# Helices 3 and 4 of a minibinder on a Bacillales HTH domain

The surface covered here is mostly helical, with nonpolar and aromatic side chains across its middle and polar or charged ones around them. It belongs to an HTH cro/C1-type domain-containing protein from Bacillales, a fold best known from DNA-binding regulators. The binder is a 93-residue minibinder that meets it with its third and fourth helices. Every verdict on binding below comes from a computed prediction, and the structures are modelled too; nothing was measured.

Target sequence: MRKEVTFPKLRGAIASMGISQKGLVSLMEEKGLVITPSSLSNKINGERDFKRTEMQVISEILGESPVDLFFNVEYTNCVLKEMKSKTA

Starting binder, the first template: SLQDKKDLEFAKRILSGLENDPNYEVSREDVLELIKIVERKIRNPEGLSERVIDVLRINLKYLRFVAEAPDVNSVIDRDFMKIMKQILILAFQ

Here is the predicted structure of the unmutated complex.
Amino acid sequence: MRKEVTFPKLRGAIASMGISQKGLVSLMEEKGLVITPSSLSNKINGERDFKRTEMQVISEILGESPVDLFFNVEYTNCVLKEMKSKTA
Amino acid sequence: SLQDKKDLEFAKRILSGLENDPNYEVSREDVLELIKIVERKIRNPEGLSERVIDVLRINLKYLRFVAEAPDVNSVIDRDFMKIMKQILILAFQ
């Protein structure tokens, strides 16, 4: 029943900054990147891919690395740990 | 397979270069070849778990992010090396 949460680090960083997705759209617009709240929502939900420029601007706003925000390092580490257990 | 062996040697050469030479440069063409390597493995995963394939898809998206940079070497950093190590472990081990 439950779908996995997409971009959990990104969602956490937005929440930590105390802003909504609409607020993030406004900050992105201040940096010269225009996106609708609905388009941002679709990308955060994994229905569309982020563009490189979007990832860079969002990373600058939130003060975190694109790798941490968009490429799910924690899930990757979990899978690697699981593999090491199997081969050991 | 012979292709798997060639792909492994290419990926190892890139990682070894980065680990052993502070002036080692990775070209956009090198990153595009890494993308092809990961795509081949996803296309014919033989024995890899679905979770491993999920991670390879994440790695593929990251490699595309790198390949699209105006200056690829500006984004070849510790994170890129981590991704290279993951590919070696996941795709070829």

In the starting model, the binder's helix 3 ran along target Val79, Tyr75 and Phe71 to Arg52, while helix 4 covered Leu80 and Met83. Each candidate below changed the current template, which was replaced only when a candidate was computed to be more favorable.

## Tyr62, position 87 and the helix 4 face

The first candidate was Y62D/A69Y/L90Q. On helix 3, Tyr62 lay against target Val67 and Phe71; in the following loop, Ala69 only grazed Arg52; on helix 4, Leu90 covered Leu80 and Met83. The combination was computed to be strongly unfavorable, and the template stayed. The model no longer placed any of the three new residues reliably on the target. Swapping Tyr and Leu for polar side chains probably cost nonpolar contact, but the three changes cannot be separated.

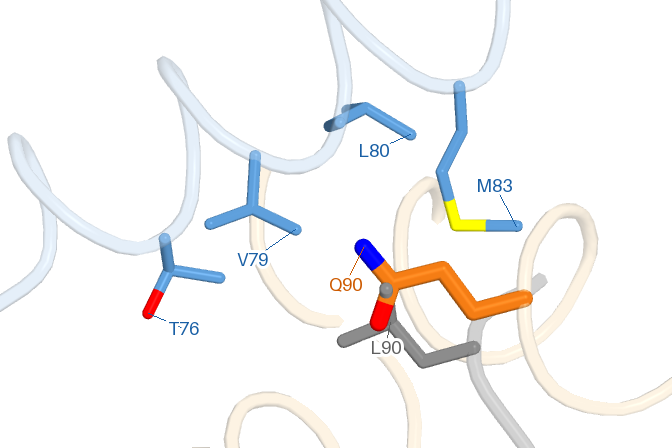
Close-up of L90Q, with the old side chain gray, the new one orange, and target Thr76, Val79, Leu80 and Met83 blue. Here and below, any dashes link polar atoms that lie close in one sampled model; some don't hold up in repeat predictions, and the text doesn't count them.

Next came I87A, on helix 4. Ile87 had no steady contact with the target. This single change was computed to be strongly favorable, and it became the template. Ala87 itself made only a light contact with target Leu80, but the binder's Asp77 now met Val67, and Phe80 met Val67 and Val73. In exchange, Phe65 lost a backbone hydrogen bond to Arg52, Asp79 left Val67 and Gln86 left Thr76. The smaller side chain may have let its neighbors resettle, though the contacts alone do not prove it.

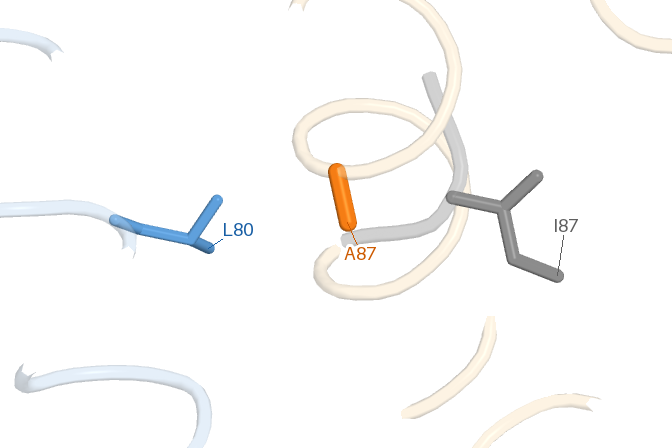
Close-up of I87A beside target Leu80, with the old binder laid onto the new pose.

R51G/F80Y/A87F followed. Arg51, on helix 3, touched target Val79 and formed a salt bridge with Glu82; Phe80 sat against Val67 and Val73; Ala87 grazed Leu80. Together the changes were computed to be favorable, and the candidate was carried forward. Gly51 kept only faint contact with Tyr75 and Val79, Tyr80 held both valines, and Phe87 reached Met83, while Ile83 lost Thr76. The added nonpolar contact at Met83 may have helped, but no one change can claim the credit.

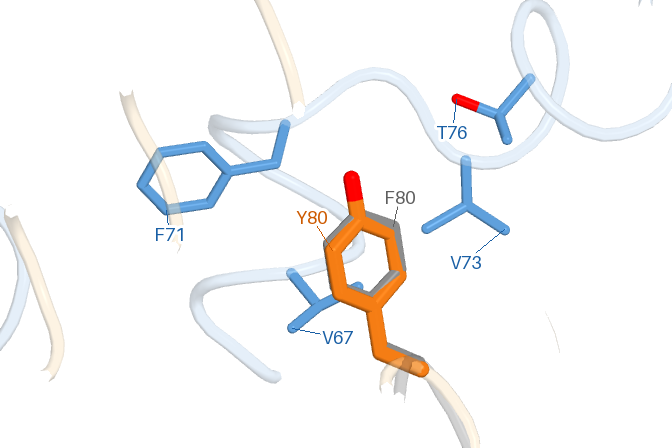
Close-up of F80Y with target Val67, Phe71, Val73 and Thr76.

## The Tyr75 and Phe71 stretch

V55A changed the middle of helix 3, where Val55 touched target Tyr75, Thr76 and Val79. It was computed to be unfavorable, so the template held. Ala55 kept Tyr75 and Val79 but lost Thr76, and neighboring Asp54 lost its hydrogen bond to Tyr75. New contacts elsewhere, including a backbone hydrogen bond from Gly51 to Tyr75, did not make up for this. The likely reason is that alanine offers less nonpolar surface.

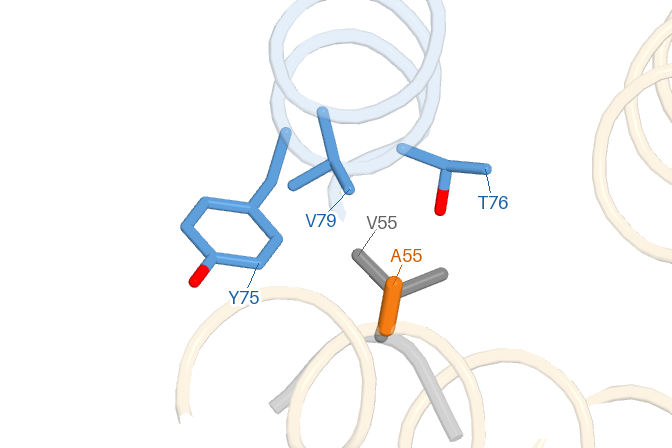
Close-up of V55A with target Tyr75, Thr76 and Val79.

K61M/Y80I/L90Y changed three contact residues. Lys61 lay along target Phe71, Tyr80 against Val67 and Val73, and Leu90 against Met83 and Lys84. The set was computed to be unfavorable and was dropped. Yet contacts were plentiful: Met61 touched Phe7, Met55, Phe70 and Phe71, Ile80 kept both valines, and Tyr90 spread over Leu80, Met83, Lys84 and Thr87. Arg64 and Glu68 also gained polar contacts, with Asp49 and Arg52 respectively. Against that, Ile58 lost Tyr75 and Tyr62 lost Val67. The contacts do not settle which change did the harm.

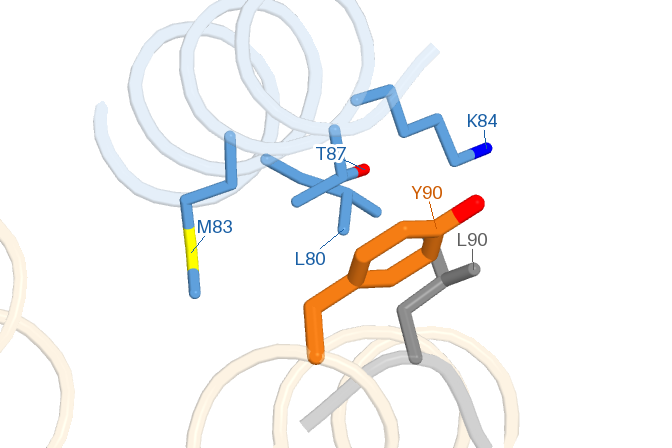
Close-up of L90Y with target Leu80, Met83, Lys84 and Thr87.

I58R tested helix 3 where Ile58 touched target Phe71 and Tyr75. The candidate was computed to be unfavorable, leaving the template as it was. Arg58 kept Tyr75 but lost Phe71; Lys61 also lost Phe71, and Tyr62 and Tyr80 both came away from Val67. A charged side chain is probably a poor replacement for a nonpolar one beside these aromatic rings.

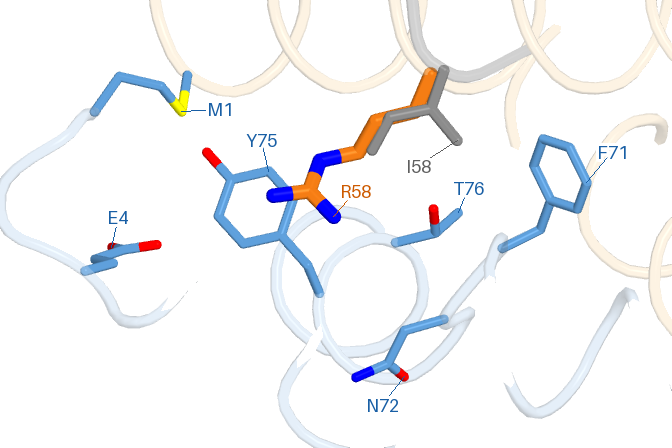
Close-up of I58R with target Met1, Glu4, Phe71, Asn72, Tyr75 and Thr76.

## From Arg52 to Met83

E68L changed the end of helix 3, where Glu68 made slight contact with target Arg52. It was computed to be neutral, and the template stayed. Leu68 made the same slight contact, so there was probably little interaction there to lose.

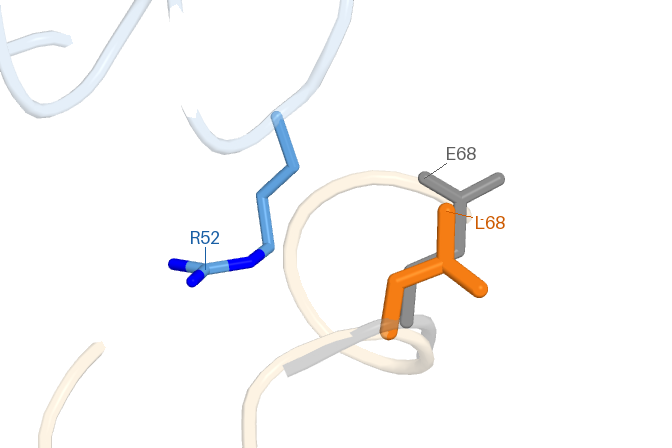
Close-up of E68L with target Arg52.

F87Y returned to helix 4, where Phe87 rested on target Met83. Adding that one hydroxyl was computed to be strongly unfavorable, and the candidate was rejected. Tyr87 actually touched more of the target: Val79, Leu80 and Met83. The likeliest problem is a polar group placed among nonpolar side chains.

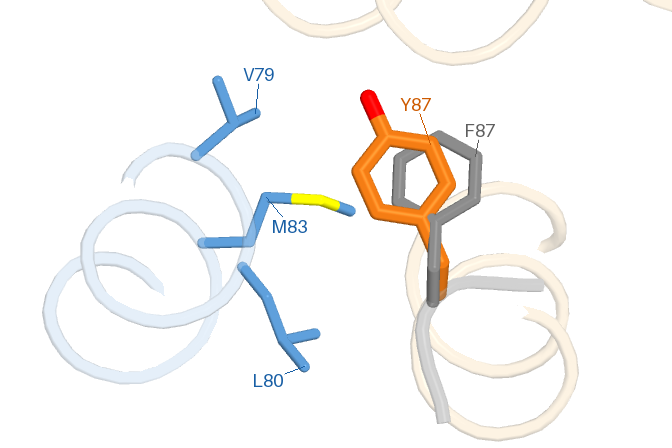
Close-up of F87Y with target Val79, Leu80 and Met83.

V52A/F87V trimmed two side chains, Val52 on helix 3 and Phe87 on helix 4, both resting on target Met83. The pair was computed to be neutral, so the template did not change. Ala52 and Val87 both still reached Met83, and Leu90 gained Thr87. Both positions stayed nonpolar, which may be why the smaller sizes were tolerated.

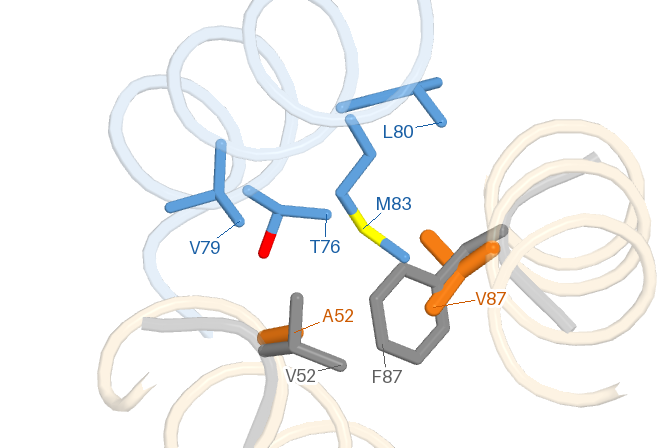
Close-up of F87V and V52A with target Thr76, Val79, Leu80 and Met83.

## The Val67 loop contact and the Val79 side

D77L changed the loop before helix 4, where Asp77 touched target Val67. It was computed to be strongly unfavorable, and the template remained. The model could not place Leu77 dependably against the target. A nonpolar residue facing a valine might have looked like a natural match, and the contacts do not explain why it failed.

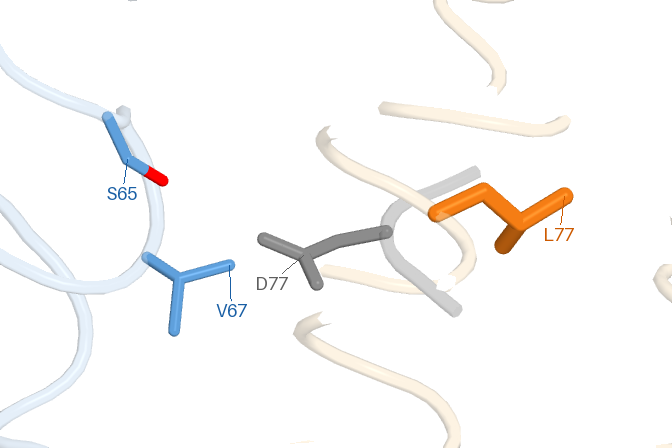
Close-up of D77L with target Ser65 and Val67.

V55W returned to Val55 and its contacts with target Tyr75, Thr76 and Val79. This change was computed to be strongly unfavorable and was not kept. Trp55 held Thr76 and Val79 but lost Tyr75, and Asp54 again lost its hydrogen bond to Tyr75. Phe87 picked up Val79 and Leu80. Tryptophan is probably too bulky for this spot.

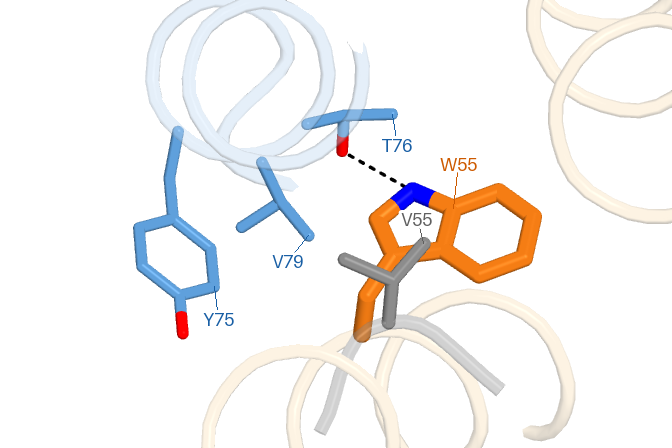
Close-up of V55W with target Tyr75, Thr76 and Val79.

G51E put an acid where Gly51 had only skimmed target Tyr75 and Val79. It was computed to be neutral, and the template carried on. Glu51 rested more firmly on Val79, but valine offers no charge to pair with, which may be why nothing was gained.

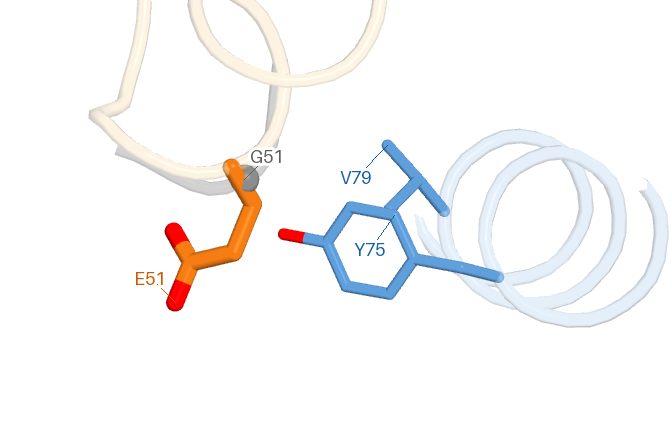
Close-up of G51E with target Tyr75 and Val79.

V55I/K61L/A91Y combined three changes. Val55 touched Tyr75, Thr76 and Val79, Lys61 lay on Phe71, and Ala91, near the end of helix 4, brushed Met83. The combination was computed to be strongly unfavorable, and the template stood. Ile55 and Leu61 kept their predecessors' contacts, and Tyr91 settled on Met83, while Phe87 and Leu90 both lost it. Tyr91 may have crowded them out, but the changes were never separated.

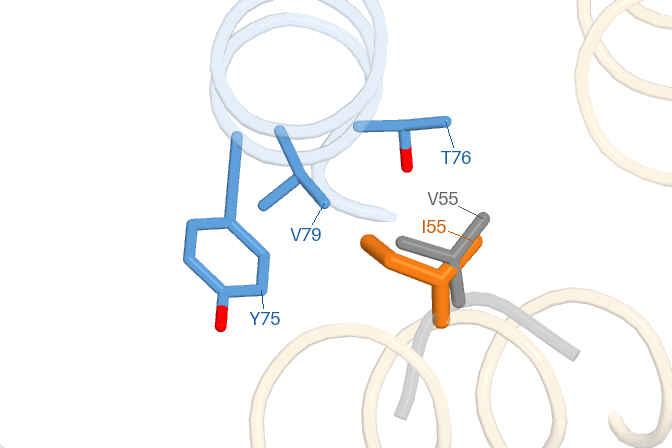
Close-up of V55I with target Tyr75, Thr76 and Val79.

## The end of helix 4, Asp54 and the Arg52 corner

A91M tried a longer nonpolar side chain where Ala91 brushed target Met83. It was computed to be neutral, and the template was unchanged. Met91 touched Met83 just as lightly, so the extra length apparently added little contact.

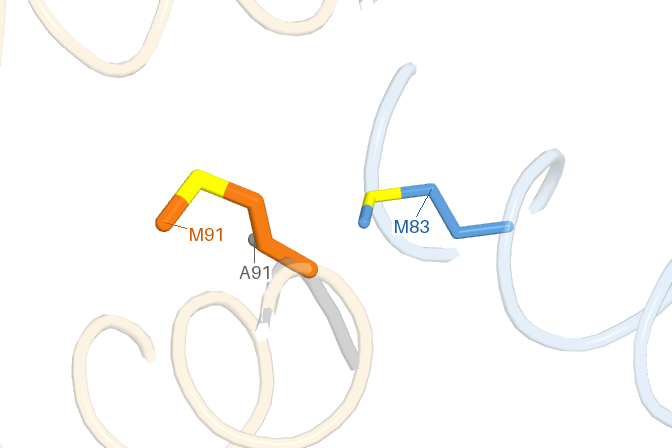
Close-up of A91M with target Met83.

L90M changed the neighboring residue, Leu90, which lay against target Met83 and Lys84. This too was computed to be neutral, and the template was retained. Met90 kept both contacts, as might be expected when one nonpolar side chain replaces another of similar size.

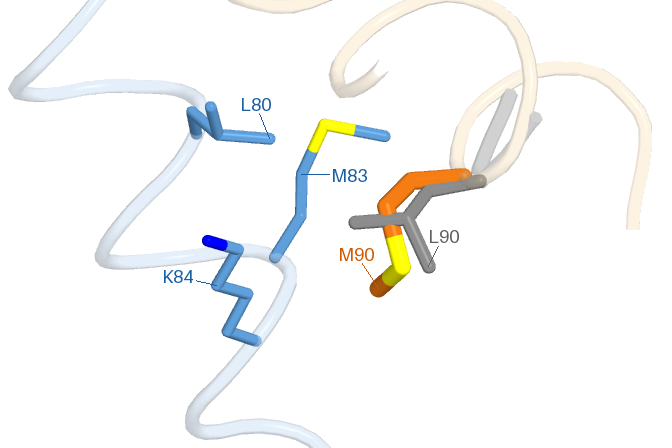
Close-up of L90M with target Leu80, Met83 and Lys84.

D54V removed the helix 3 acid that both touched and hydrogen-bonded target Tyr75. The result was computed to be neutral, so the template was kept. Val54 still lay against Tyr75, though the hydrogen bond was gone and Ile58 lost its contact with the same tyrosine. Nonpolar contact with the ring may have offset the lost bond.

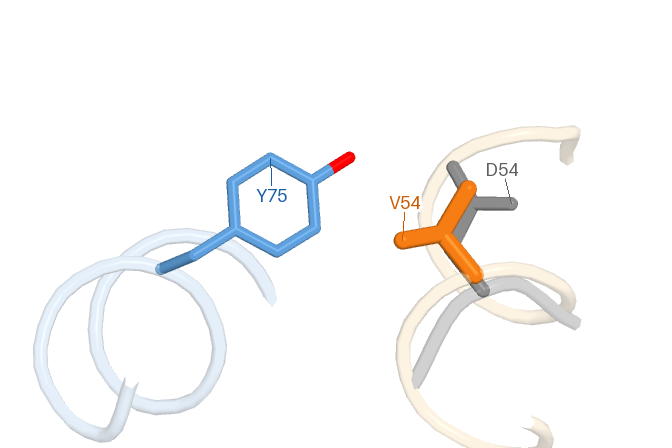
Close-up of D54V with target Tyr75.

E68D/I83E paired a shorter acid at the end of helix 3 with a new acid on helix 4. Glu68 had grazed target Arg52, and Ile83 had grazed Val73, Thr76, Asn77 and Leu80. Together they were computed to be favorable, and the candidate became the template. Asp68 now touched Arg52, formed a salt bridge with it and made a backbone hydrogen bond to it. Glu83 kept the same light contacts as Ile83. Elsewhere, Ile58 gained Thr76, Phe65 gained Gln56 and Tyr80 gained Phe71. Opposite charges at Asp68 and Arg52 offer a plausible reason, but Glu83's share is unknown.

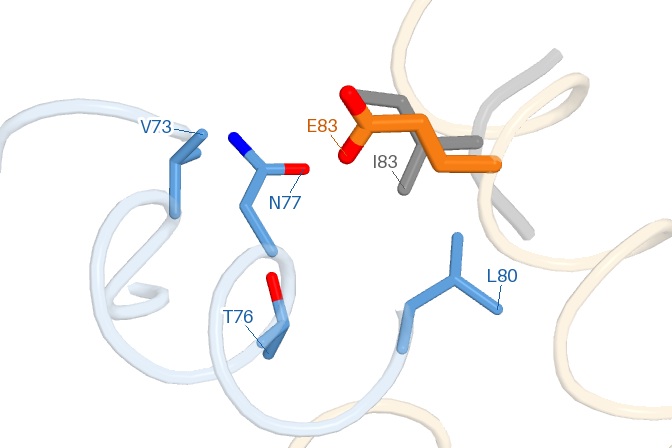
Close-up of I83E with target Val73, Thr76, Asn77 and Leu80.

That candidate was the overall best, computed to be strongly favorable relative to the starting design. It differs from the start by R51G, E68D, F80Y, I83E and I87F.

Final binder: SLQDKKDLEFAKRILSGLENDPNYEVSREDVLELIKIVERKIRNPEGLSEGVIDVLRINLKYLRFVADAPDVNSVIDRDYMKEMKQFLILAFQ

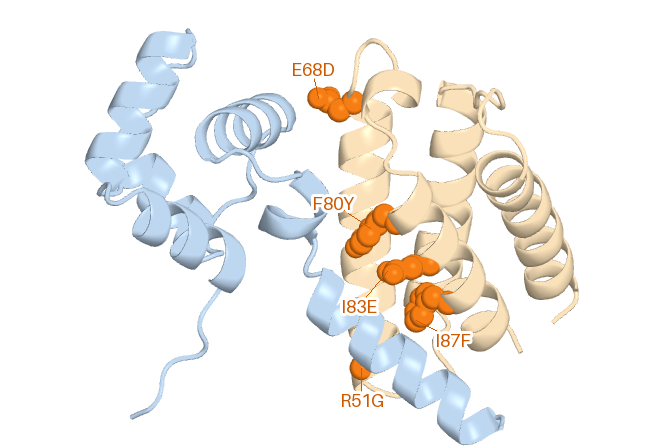
The whole final complex, with the target pale blue, the binder pale orange, and the side chains that differ from the start shown as orange spheres.

## What this target wants from a binder

The predictions favor a nonpolar strip on helix 3 facing target Phe71, Tyr75, Thr76 and Val79. Position 55 is the most sharply defined: valine was favored over both alanine and tryptophan, and isoleucine appeared only in an unfavorable combination. Position 58 favors isoleucine over arginine. Tyr62 and Lys61 are best kept near Phe71, although their replacements were tested only alongside other changes.

On helix 4, position 87 should stay nonpolar near Met83. Phenylalanine served well there, valine was tolerated together with V52A, and tyrosine was strongly disfavored. Position 90 accepted leucine or methionine; glutamine and tyrosine appeared only in unfavorable sets. Tyr80 suits the Val67, Phe71 and Val73 patch in the final model, but its own contribution was not isolated.

At Arg52, an aspartate at position 68 looks promising, with the caution that it arrived together with I83E. Asp77 is best left alone, even though its visible contact does not show why. Positions 51, 54 and 91 look more forgiving: each accepted at least one quite different side chain without a computed penalty.

The main things to avoid are charge at position 58, a hydroxyl at position 87 and a change of size at position 55. Counting contacts is not enough either, since several candidates gained them and were still computed to be unfavorable.